The target is the thiosulfate sulfurtransferase GlpE from Roseburia. The site combines one of its helices, the loop leading into it and the N-terminal stretch.

Target sequence: MAFYTIYPRDIQNICFQKRVRVVDIREPQEYRKYHYPGAVNIPYSDEDSWCCRFSKYRPLLLYCEYGSTSLLAARKLGKEGYEVYTVIGGANAMQEQLRR

Starting minibinder, 93 residues: GKSPNDQLADKHIKLAEGLKGMPKEELAKLGSKSFDILMDFLIKGLKLASPKYKSKLDKAIHEFVRKNQDLFDDDDDESEDEAEEKVKKIILN

The predicted pose of the binder on its target:
């Protein structure tokens, strides 16, 4: 209810339709190797203050390496009233799509 | 096995697979806080595991969540103490 799961192939359409902020919640080392164009890096923390890093004026699109951490993060943010999308398969699946 | 981190991830995979087999009535006895603590615990198994185990655990977590998350969407009266006790019993079973 509080968030949406999407496939990597859907990211472009969601970005067009909703002006999402794309957030890479991985560690900086992984972000530097690869990240979705325009993504900001805000590493996930289970501290309550992590959720305060985000504005509610734009929907959020979160991704992590394989998808599970961003799924948990999206659920937590959704409970706080954010509109959140999370990417199935994470950066691993996103890179698979780009390789063609 | 060979890696302590892969052993931990394998235990978390087995836990997630076991949760998929639980009747909805038993899962519904968990509150929203219990669900979040349990998911947070499962995801901690991803950090240091090799790619094979990370992929298996990720898939198991996603399947469980997609199947059951609507049982846990409502705010409820479950306290953090109640949630921790329920999750502890599940993890230690």
């Amino acid at each position: 209810m509080a968030f949406y799961t999407i496939y990597p192939r859907d990211i472009q359409n969601i970005c067009f339709q909703k002006r999402v902020r794309v957030v890479d919640i991985r560690e900086p080392q992984e972000y530097r190797k690869y990240h979705y164009p325009g993504a900001v890096n805000i590493p996930y923390s289970d501290e309550d203050s992590w959720c305060c890093r985000f504005s509610k004026y734009r929907p959020l699109l979160l991704y992590c390496e394989y998808g599970s951490t961003s799924l948990l993060a999206a659920r937590k943010l959704g409970k706080e009233g954010y509109e959140v999308y999370t990417v199935i398969g994470g950066a691993n699946a996103m890179q698979e799509q780009l390789r063609r | 096995g060979k890696s302590p981190n892969d052993q931990l991830a394998d235990k978390h995979i087995k836990l997630a697979e076991g949760l998929k087999g639980m009747p909805k009535e038993e899962l519904a006895k968990l509150g929203s806080k219990s669900f979040d603590i349990l998911m947070d615990f499962l995801i901690k198994g991803l950090k240091l595991a090799s790619p094979k185990y990370k992929s298996k655990l990720d898939k198991a977590i996603h399947e469980f969540v997609r199947k059951n998350q609507d049982l846990f969407d409502d705010d409820d009266d479950e306290s953090e103490d109640e949630a921790e006790e329920k999750v502890k019993k599940i993890i230690l079973n």

The binder meets this site with helices 3 and 4. Its Asp36 pairs with target Arg75 and Lys79, while its Asp58 and His62 lie along target Tyr66, Gly67 and Ser68. Below, residues belong to the binder unless labelled as the target's. All structures and binding effects are model predictions, and experiments might show otherwise.

## Variant 1

If Ser32→Tyr + Ile61→Ser + Gln69→Tyr is made, binding is predicted to be poorer. In the parent sequence, Ser32 hydrogen-bonds to target Arg75 and Lys79, Ile61 rests on target Ser68, and Gln69 on target Phe3. The variant cannot be placed reliably, so contacts do not identify the cause.

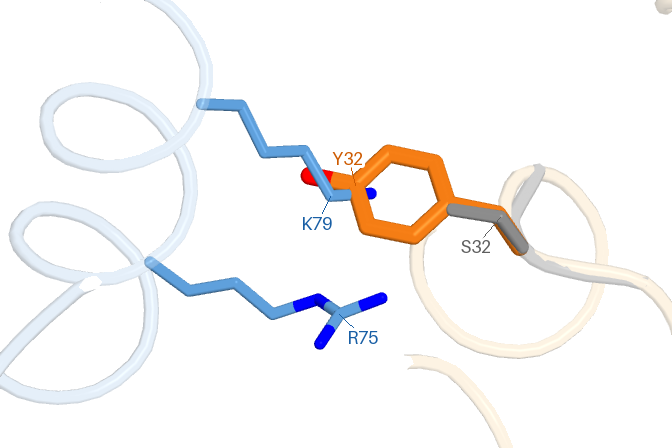
Ser32→Tyr overlaid on the parent pose near target Arg75 and Lys79, with the old side chain gray, the new orange and target residues blue. Dashes in these pictures mark polar contacts in a single prediction; the text counts only contacts that most of the models share.

## Variant 2

If Asp40→Leu + Lys54→Glu + Phe72→Tyr is tested, it is expected to fall behind the parent sequence. Asp40 on helix 3 sits near the like-charged target Asp46, so removing it might relieve repulsion. Any such benefit is hidden in this combination, which yields no dependable binding geometry.

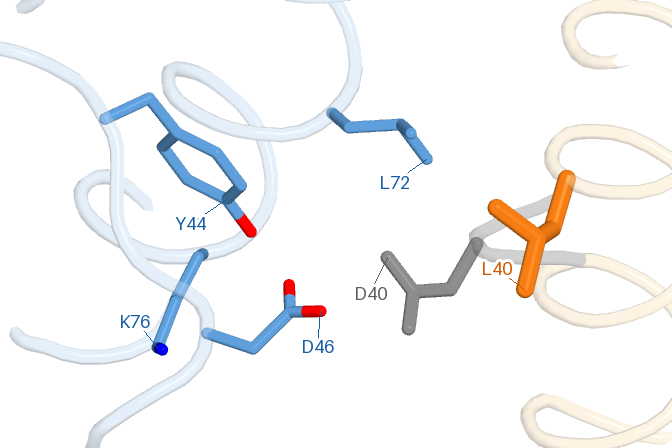
Asp40→Leu beside target Tyr44, Asp46, Leu72 and Lys76.

## Variant 3

Consider Met39→Gln + Asp40→Ser, which hurts predicted binding. Met39 only grazes target Leu72 in the parent, and the variant's placement is uncertain. Losing a hydrophobic side chain from helix 3 may cost more than removing the acid saves.

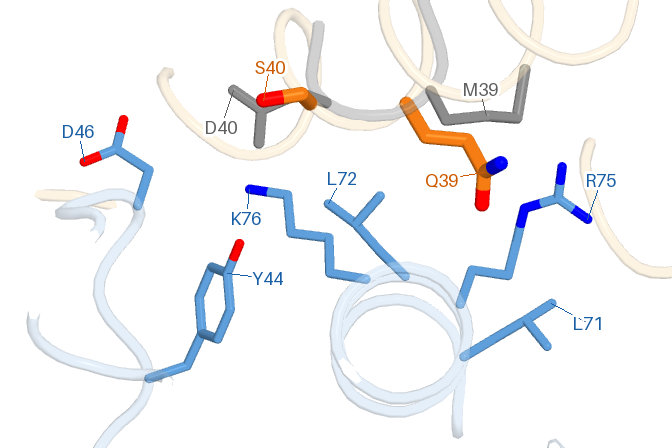
Met39→Gln + Asp40→Ser near target Asp46, Leu71, Leu72 and Arg75.

## Variant 4

In a word, the prediction for Ser32→Tyr + Lys54→Met + His62→Leu is worse. His62 on helix 4 hydrogen-bonds to the backbone of target Gly67, which a leucine side chain cannot do. That may contribute, but there is no trustworthy complex to check it against.

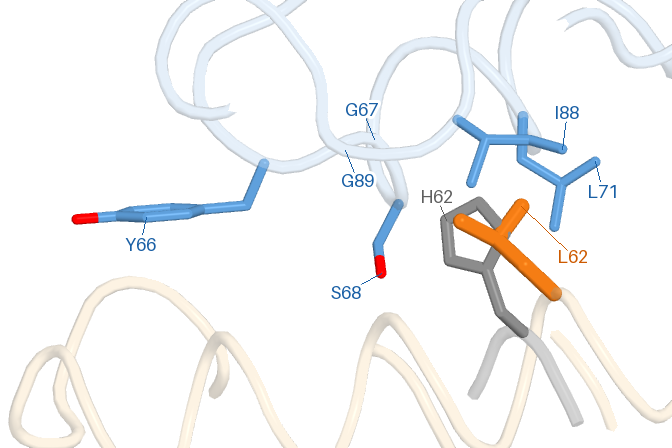
His62→Leu among target Gly67, Ser68, Leu71 and Ile88.

## Variant 5

Modelling suggests that with Asp58→Ser + Asp73→Trp the binder gains affinity. Ser58 trades the aspartate's network around target Ser68 for a hydrogen bond to the backbone of target Tyr66, and His62 now reaches target Ile88. Trp73 stays against target Met1 but gives up a salt bridge to target Arg75.

A neutral residue at 58 may be cheaper to bury against the loop, though neither mutation is tested alone. Both are carried forward.

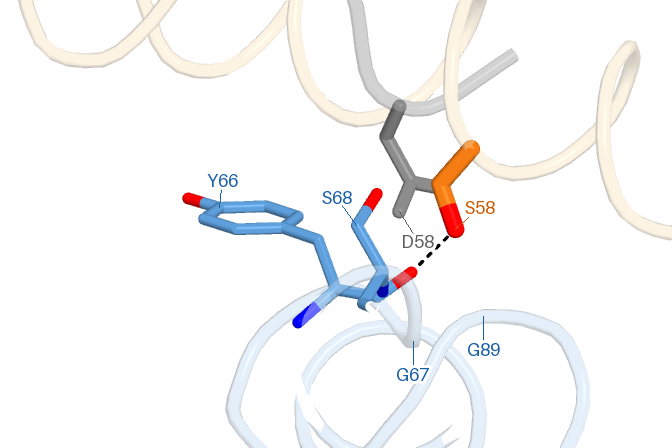
Asp58→Ser against target Tyr66, Gly67 and Ser68.

## Variant 6

With Ile43→Val + Phe72→Trp + Trp73→Glu installed, the binder is predicted to be superior. Val43 still covers target Ser68 and Leu72, and Trp72 keeps the backbone hydrogen bond to target Arg75. Glu73 only brushes the target's N-terminus. Meanwhile Met39 settles against target Leu71 and Leu72, so closer hydrophobic packing by helix 3 may explain the gain. This becomes the parent sequence.

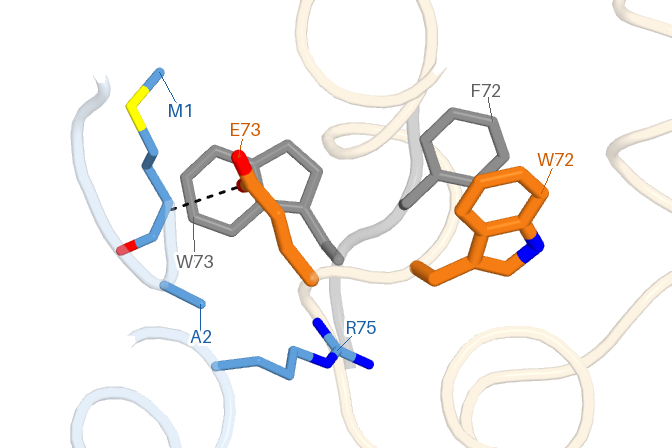
Phe72→Trp + Trp73→Glu near target Met1, Ala2 and Arg75.

## Variant 7

If Lys47→Asp + Ser58→Val + Gln69→Val is made, poorer binding is expected. Val58 still touches target Tyr66 but loses serine's hydrogen bonds to the loop. Val69 meets target Ala2 in place of the larger target Phe3. Either change could be responsible, while position 47 has no lasting target contact with either charge.

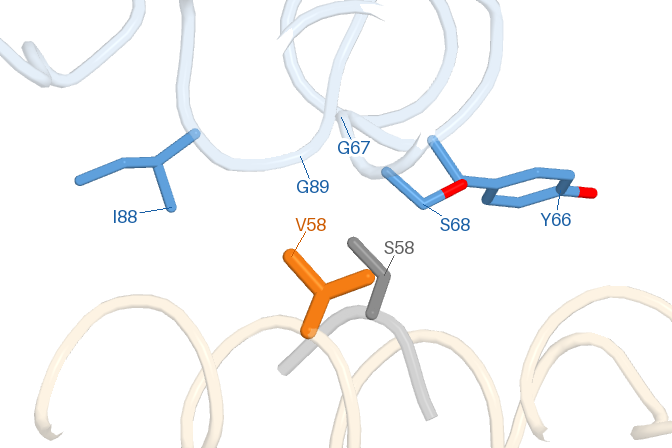
Ser58→Val beside target Tyr66, Gly67 and Ser68.

## Variant 8

If Asp36→Gly + His62→Arg + Glu73→Asp is tested, it is predicted to land far behind the parent sequence. No convincing complex emerges. Glycine cannot keep the salt bridges to target Arg75 and Lys79, and a charged arginine may fit badly where His62 lies against target Leu71 and Ile88.

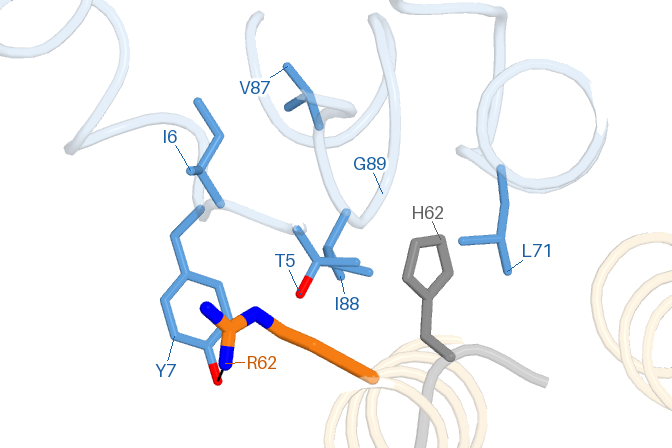
His62→Arg among target Thr5, Tyr7, Leu71 and Ile88.

## Variant 9

Take Asp36→Pro + Arg66→His, which badly hurts modelled binding. Pro36 touches target Arg75 but loses both salt bridges, and proline may also distort helix 3. His66 keeps arginine's hydrogen bond to the backbone of target Thr5, drops the one to its side chain, and leans on target Tyr7 and Ile88. The binder shifts, plausibly because its charged anchor is gone.

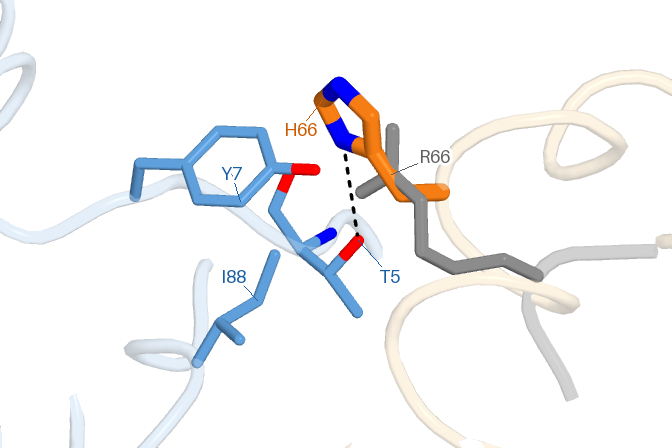
Arg66→His near target Thr5, Tyr7 and Ile88.

## Variant 10

The computed verdict on Ser58→Asn + Val65→Ala + Gln69→Arg is worse. Asn58 still hydrogen-bonds to target Tyr66 and Ser68, and Arg69 adds a bond to the backbone of target Phe3. The small Ala65, however, loses valine's contact with that phenylalanine, and helix 3 loses contacts with target Leu71 and Arg75. Reduced packing may outweigh the polar gains.

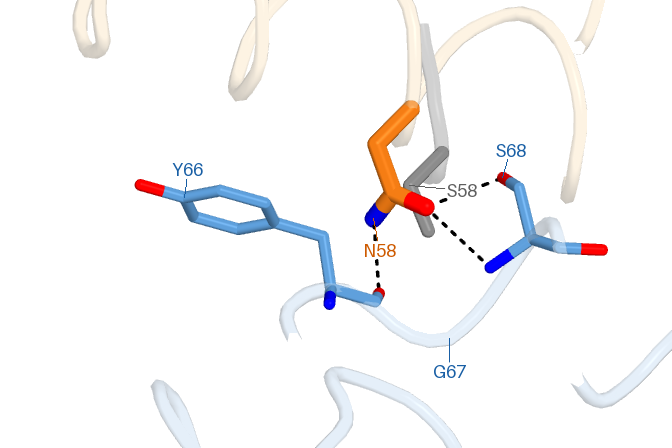
Ser58→Asn against target Tyr66, Gly67 and Ser68.

## Variant 11

Modelling suggests that with Asn5→Ala + Ile13→Val + Leu48→Lys the binder roughly retains its affinity. The first two positions lie in helix 1 and the third in a loop, and none engages the target steadily before or after. The parent sequence stays unchanged.

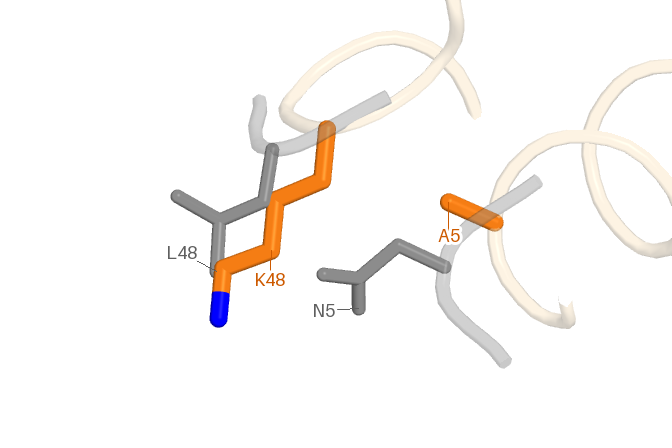
Asn5→Ala + Leu48→Lys, with no target residue close enough to draw.

## Variant 12

With Ser58→Thr + His62→Tyr + Gln69→Leu installed, the binder is predicted to be far superior. Tyr62 keeps histidine's contacts with target Gly67, Leu71 and Ile88 and extends to the target's strands, touching Thr5 and hydrogen-bonding to Thr86 there. The longer, hydroxyl-tipped ring seems well suited to this partly polar surface.

Thr58 exchanges serine's hydrogen bonds for contact with target Gly67, and Leu69 offers target Phe3 a nonpolar partner. Trp72 now lies against target Phe3, Leu71 and Arg75, while Ser32, Phe35 and Met39 lose contacts, which are apparently dispensable here. All three mutations enter the parent sequence.

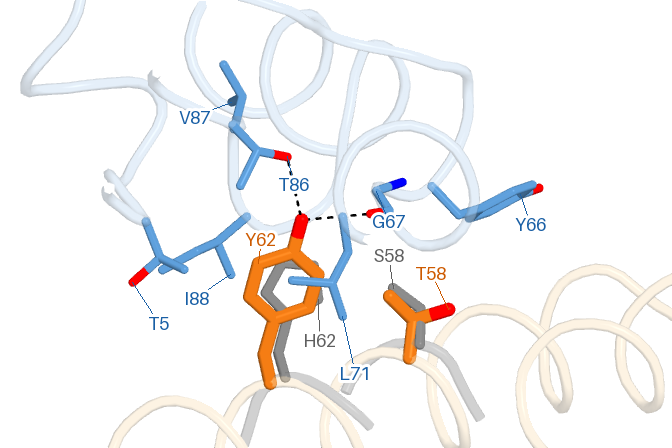
Ser58→Thr + His62→Tyr among target Thr5, Gly67, Leu71, Thr86 and Ile88.

## Variant 13

If Tyr62→His + Leu69→Val is made, binding is expected to be far poorer. His62 still touches target Thr5, Leu71 and Ile88 but lacks the hydrogen bonds to target Gly67 and Thr86. Val69 falls short of target Phe3, and Arg66 releases target Thr5 and Ile88. Both smaller side chains may loosen helix 4's hold.

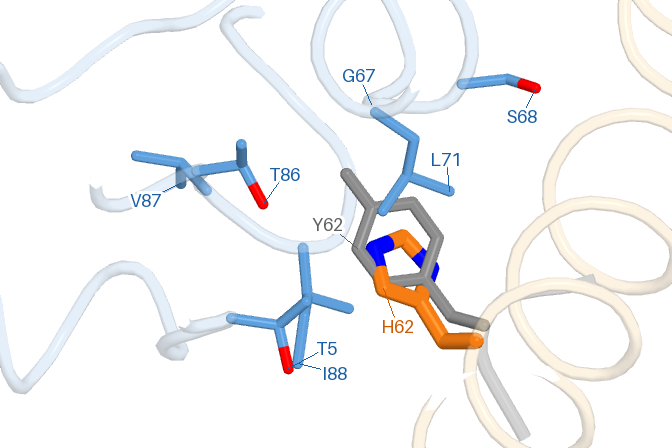
Tyr62→His near target Thr5, Gly67, Leu71 and Thr86.

## Variant 14

If Thr58→Val + Tyr62→His + Glu85→Ala is tested, it is predicted to trail the parent sequence by a wide margin. Val58 moves from target Gly67 to target Tyr66, and position 85 stays off the interface. His62 bonds to the target's loop backbone but no longer reaches its strands, and Arg66 again loses contacts. With Leu69 intact this time, suspicion falls more strongly on the missing tyrosine.

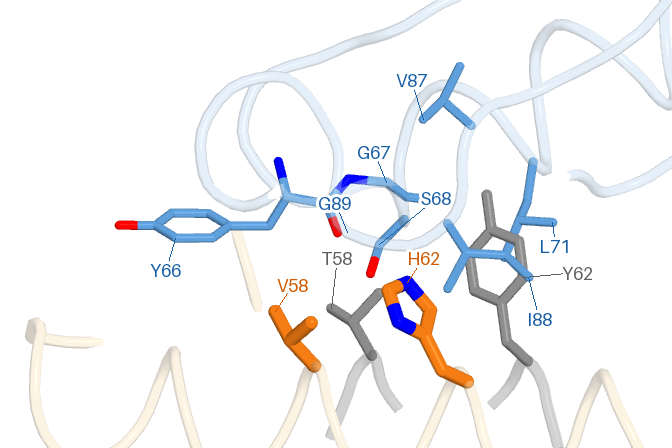
Thr58→Val + Tyr62→His beside target Tyr66, Gly67 and Ile88.

## Variant 15

Consider Asp36→Ile + Met39→Tyr + Asp40→Glu, which severely hurts predicted binding. The variant finds no reliable placement. Isoleucine leaves target Arg75 and Lys79 without their acidic partner, a likely cost, although larger side chains at 39 and 40 could also crowd target Leu72.

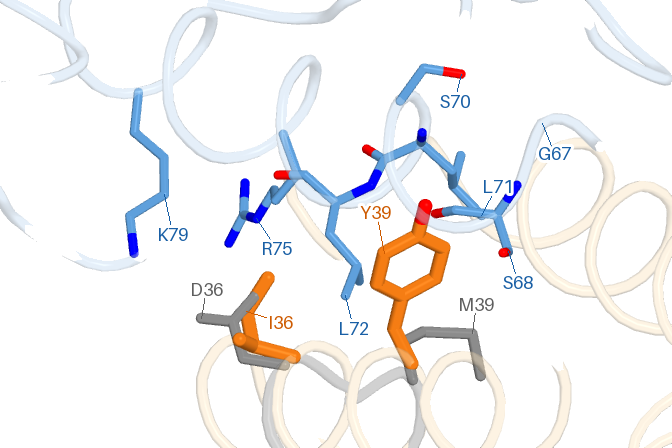
Asp36→Ile + Met39→Tyr overlaid on the parent pose near target Leu71, Leu72, Arg75 and Lys79.

## Variant 16

In a word, the prediction for Val43→Leu + Leu46→His + Lys54→Arg is neutral. Leu43 covers target Ser68 and Leu72 as valine does, and Arg54 takes over lysine's contact with target Tyr66. His46 gains a hydrogen bond to target Ser68, while Trp72 loses touch with target Leu71. The changes appear to balance, and the parent sequence is kept.

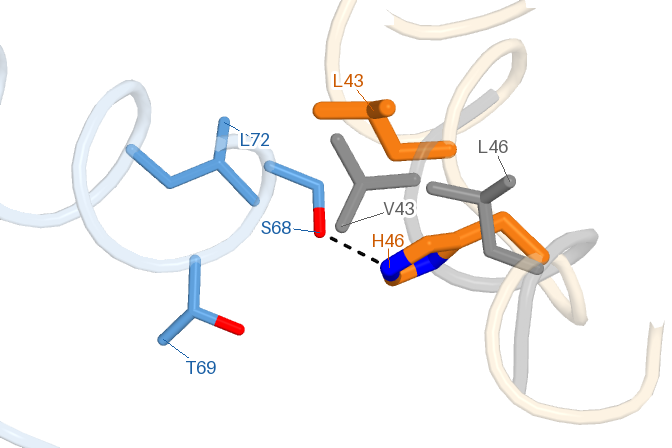
Val43→Leu + Leu46→His against target Ser68, Thr69 and Leu72.

## Variant 17

Modelling suggests that with Ile37→Leu + Thr58→Asp + Tyr62→Gln the binder loses much affinity. Position 37 has no steady target partner, and Asp58 recovers its original hydrogen bonds with target Ser68. Gln62 holds only the loop, giving up target Thr5, Leu71, Thr86 and Ile88, and Arg66 lets go too. Polar bonds around the loop seem a poor substitute for the ring's broad contact.

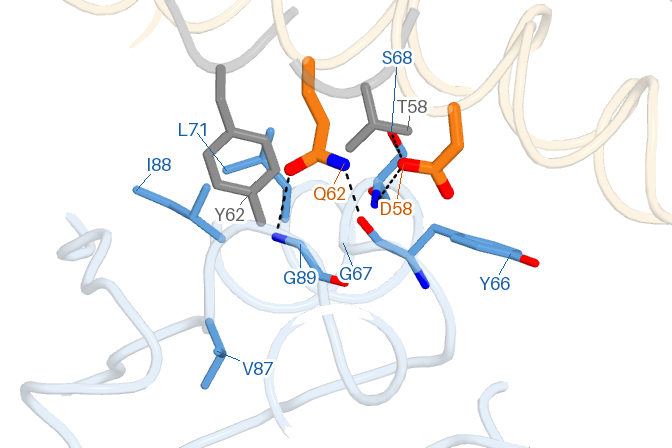
Thr58→Asp + Tyr62→Gln near target Tyr66, Gly67, Ser68 and Leu71.

## Variant 18

With Thr58→Val + Asp70→Glu installed, the binder is expected to be inferior. Val58 sits against target Tyr66 instead of target Gly67, and position 70 makes no lasting contact. Valine resembles threonine in shape but lacks its hydroxyl, which suggests that a little polarity suits this loop, though Glu70 could act indirectly.

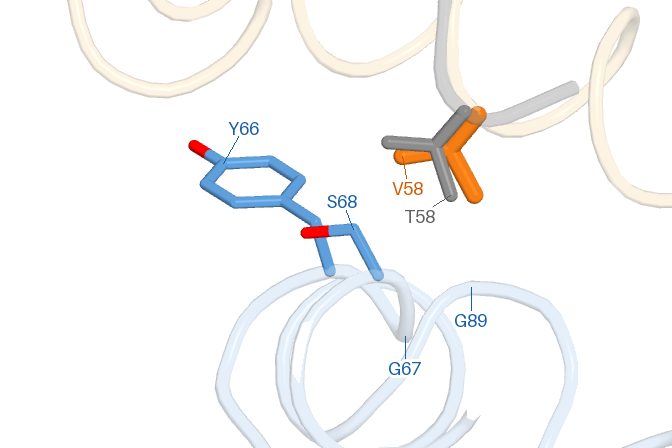
Thr58→Val beside target Tyr66, Gly67 and Ser68.

## Variant 19

If Lys54→Arg + Ile61→Leu + Tyr62→Asp is made, predicted binding is far poorer. The binder slides, with Arg54 forming a salt bridge to target Glu27 and Val43 leaving target Ser68 and Leu72. Leu61 remains peripheral. Asp62 abandons the tyrosine's site for target Tyr66 and Ser68, probably because a short acid suits target Leu71 and Ile88 poorly.

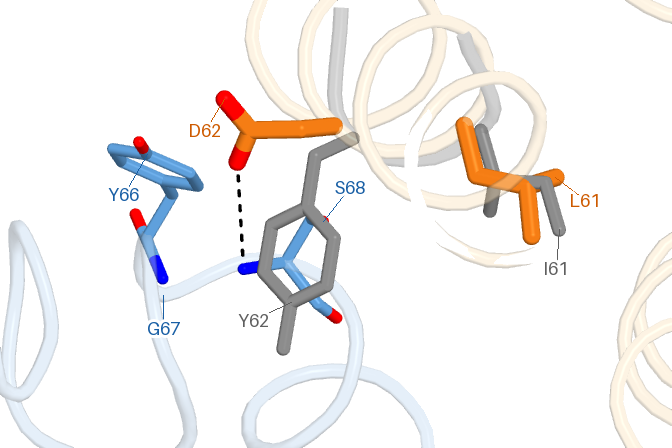
Ile61→Leu + Tyr62→Asp near target Tyr66, Gly67 and Ser68, with the old binder overlaid on the new pose.

## The final design

Variant 12 is the overall best and is predicted to bind far better than the start. It carries Ile43→Val + Asp58→Thr + His62→Tyr + Gln69→Leu + Phe72→Trp + Asp73→Glu.

Final sequence: GKSPNDQLADKHIKLAEGLKGMPKEELAKLGSKSFDILMDFLVKGLKLASPKYKSKLTKAIYEFVRKNLDLWEDDDDESEDEAEEKVKKIILN

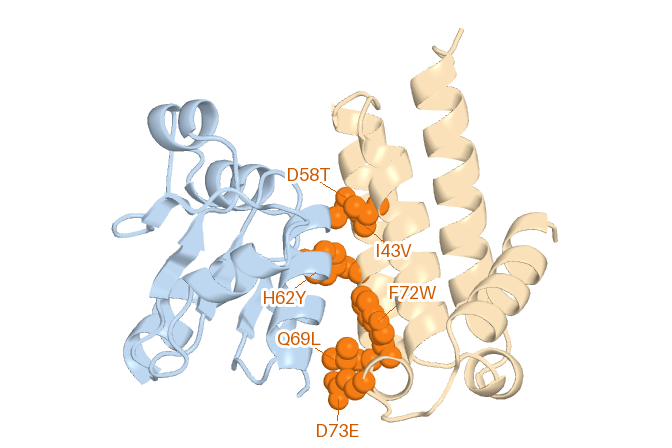
The final complex, with the target pale blue, the binder pale orange and side chains that differ from the start as orange spheres.

## What this target wants

Every variant combines mutations, so single-position preferences are inferences. The predictions most clearly favor tyrosine at 62, spanning target Gly67, Leu71, Thr86 and Ile88, and aspartate at 36, facing target Arg75 and Lys79.

Around these they favor a small hydroxyl-bearing residue at 58 and an aliphatic one at 43 over target Leu72. Along helix 4, the preferred arrangement has Val65 against target Leu71, Arg66 bonding to target Thr5, and Leu69 and Trp72 against target Phe3.

The predictions argue against removing the acid at 36, replacing the tyrosine at 62, and placing valine at 58 or 69. They also discourage giving up broad packing in exchange for extra hydrogen bonds around the target's loop.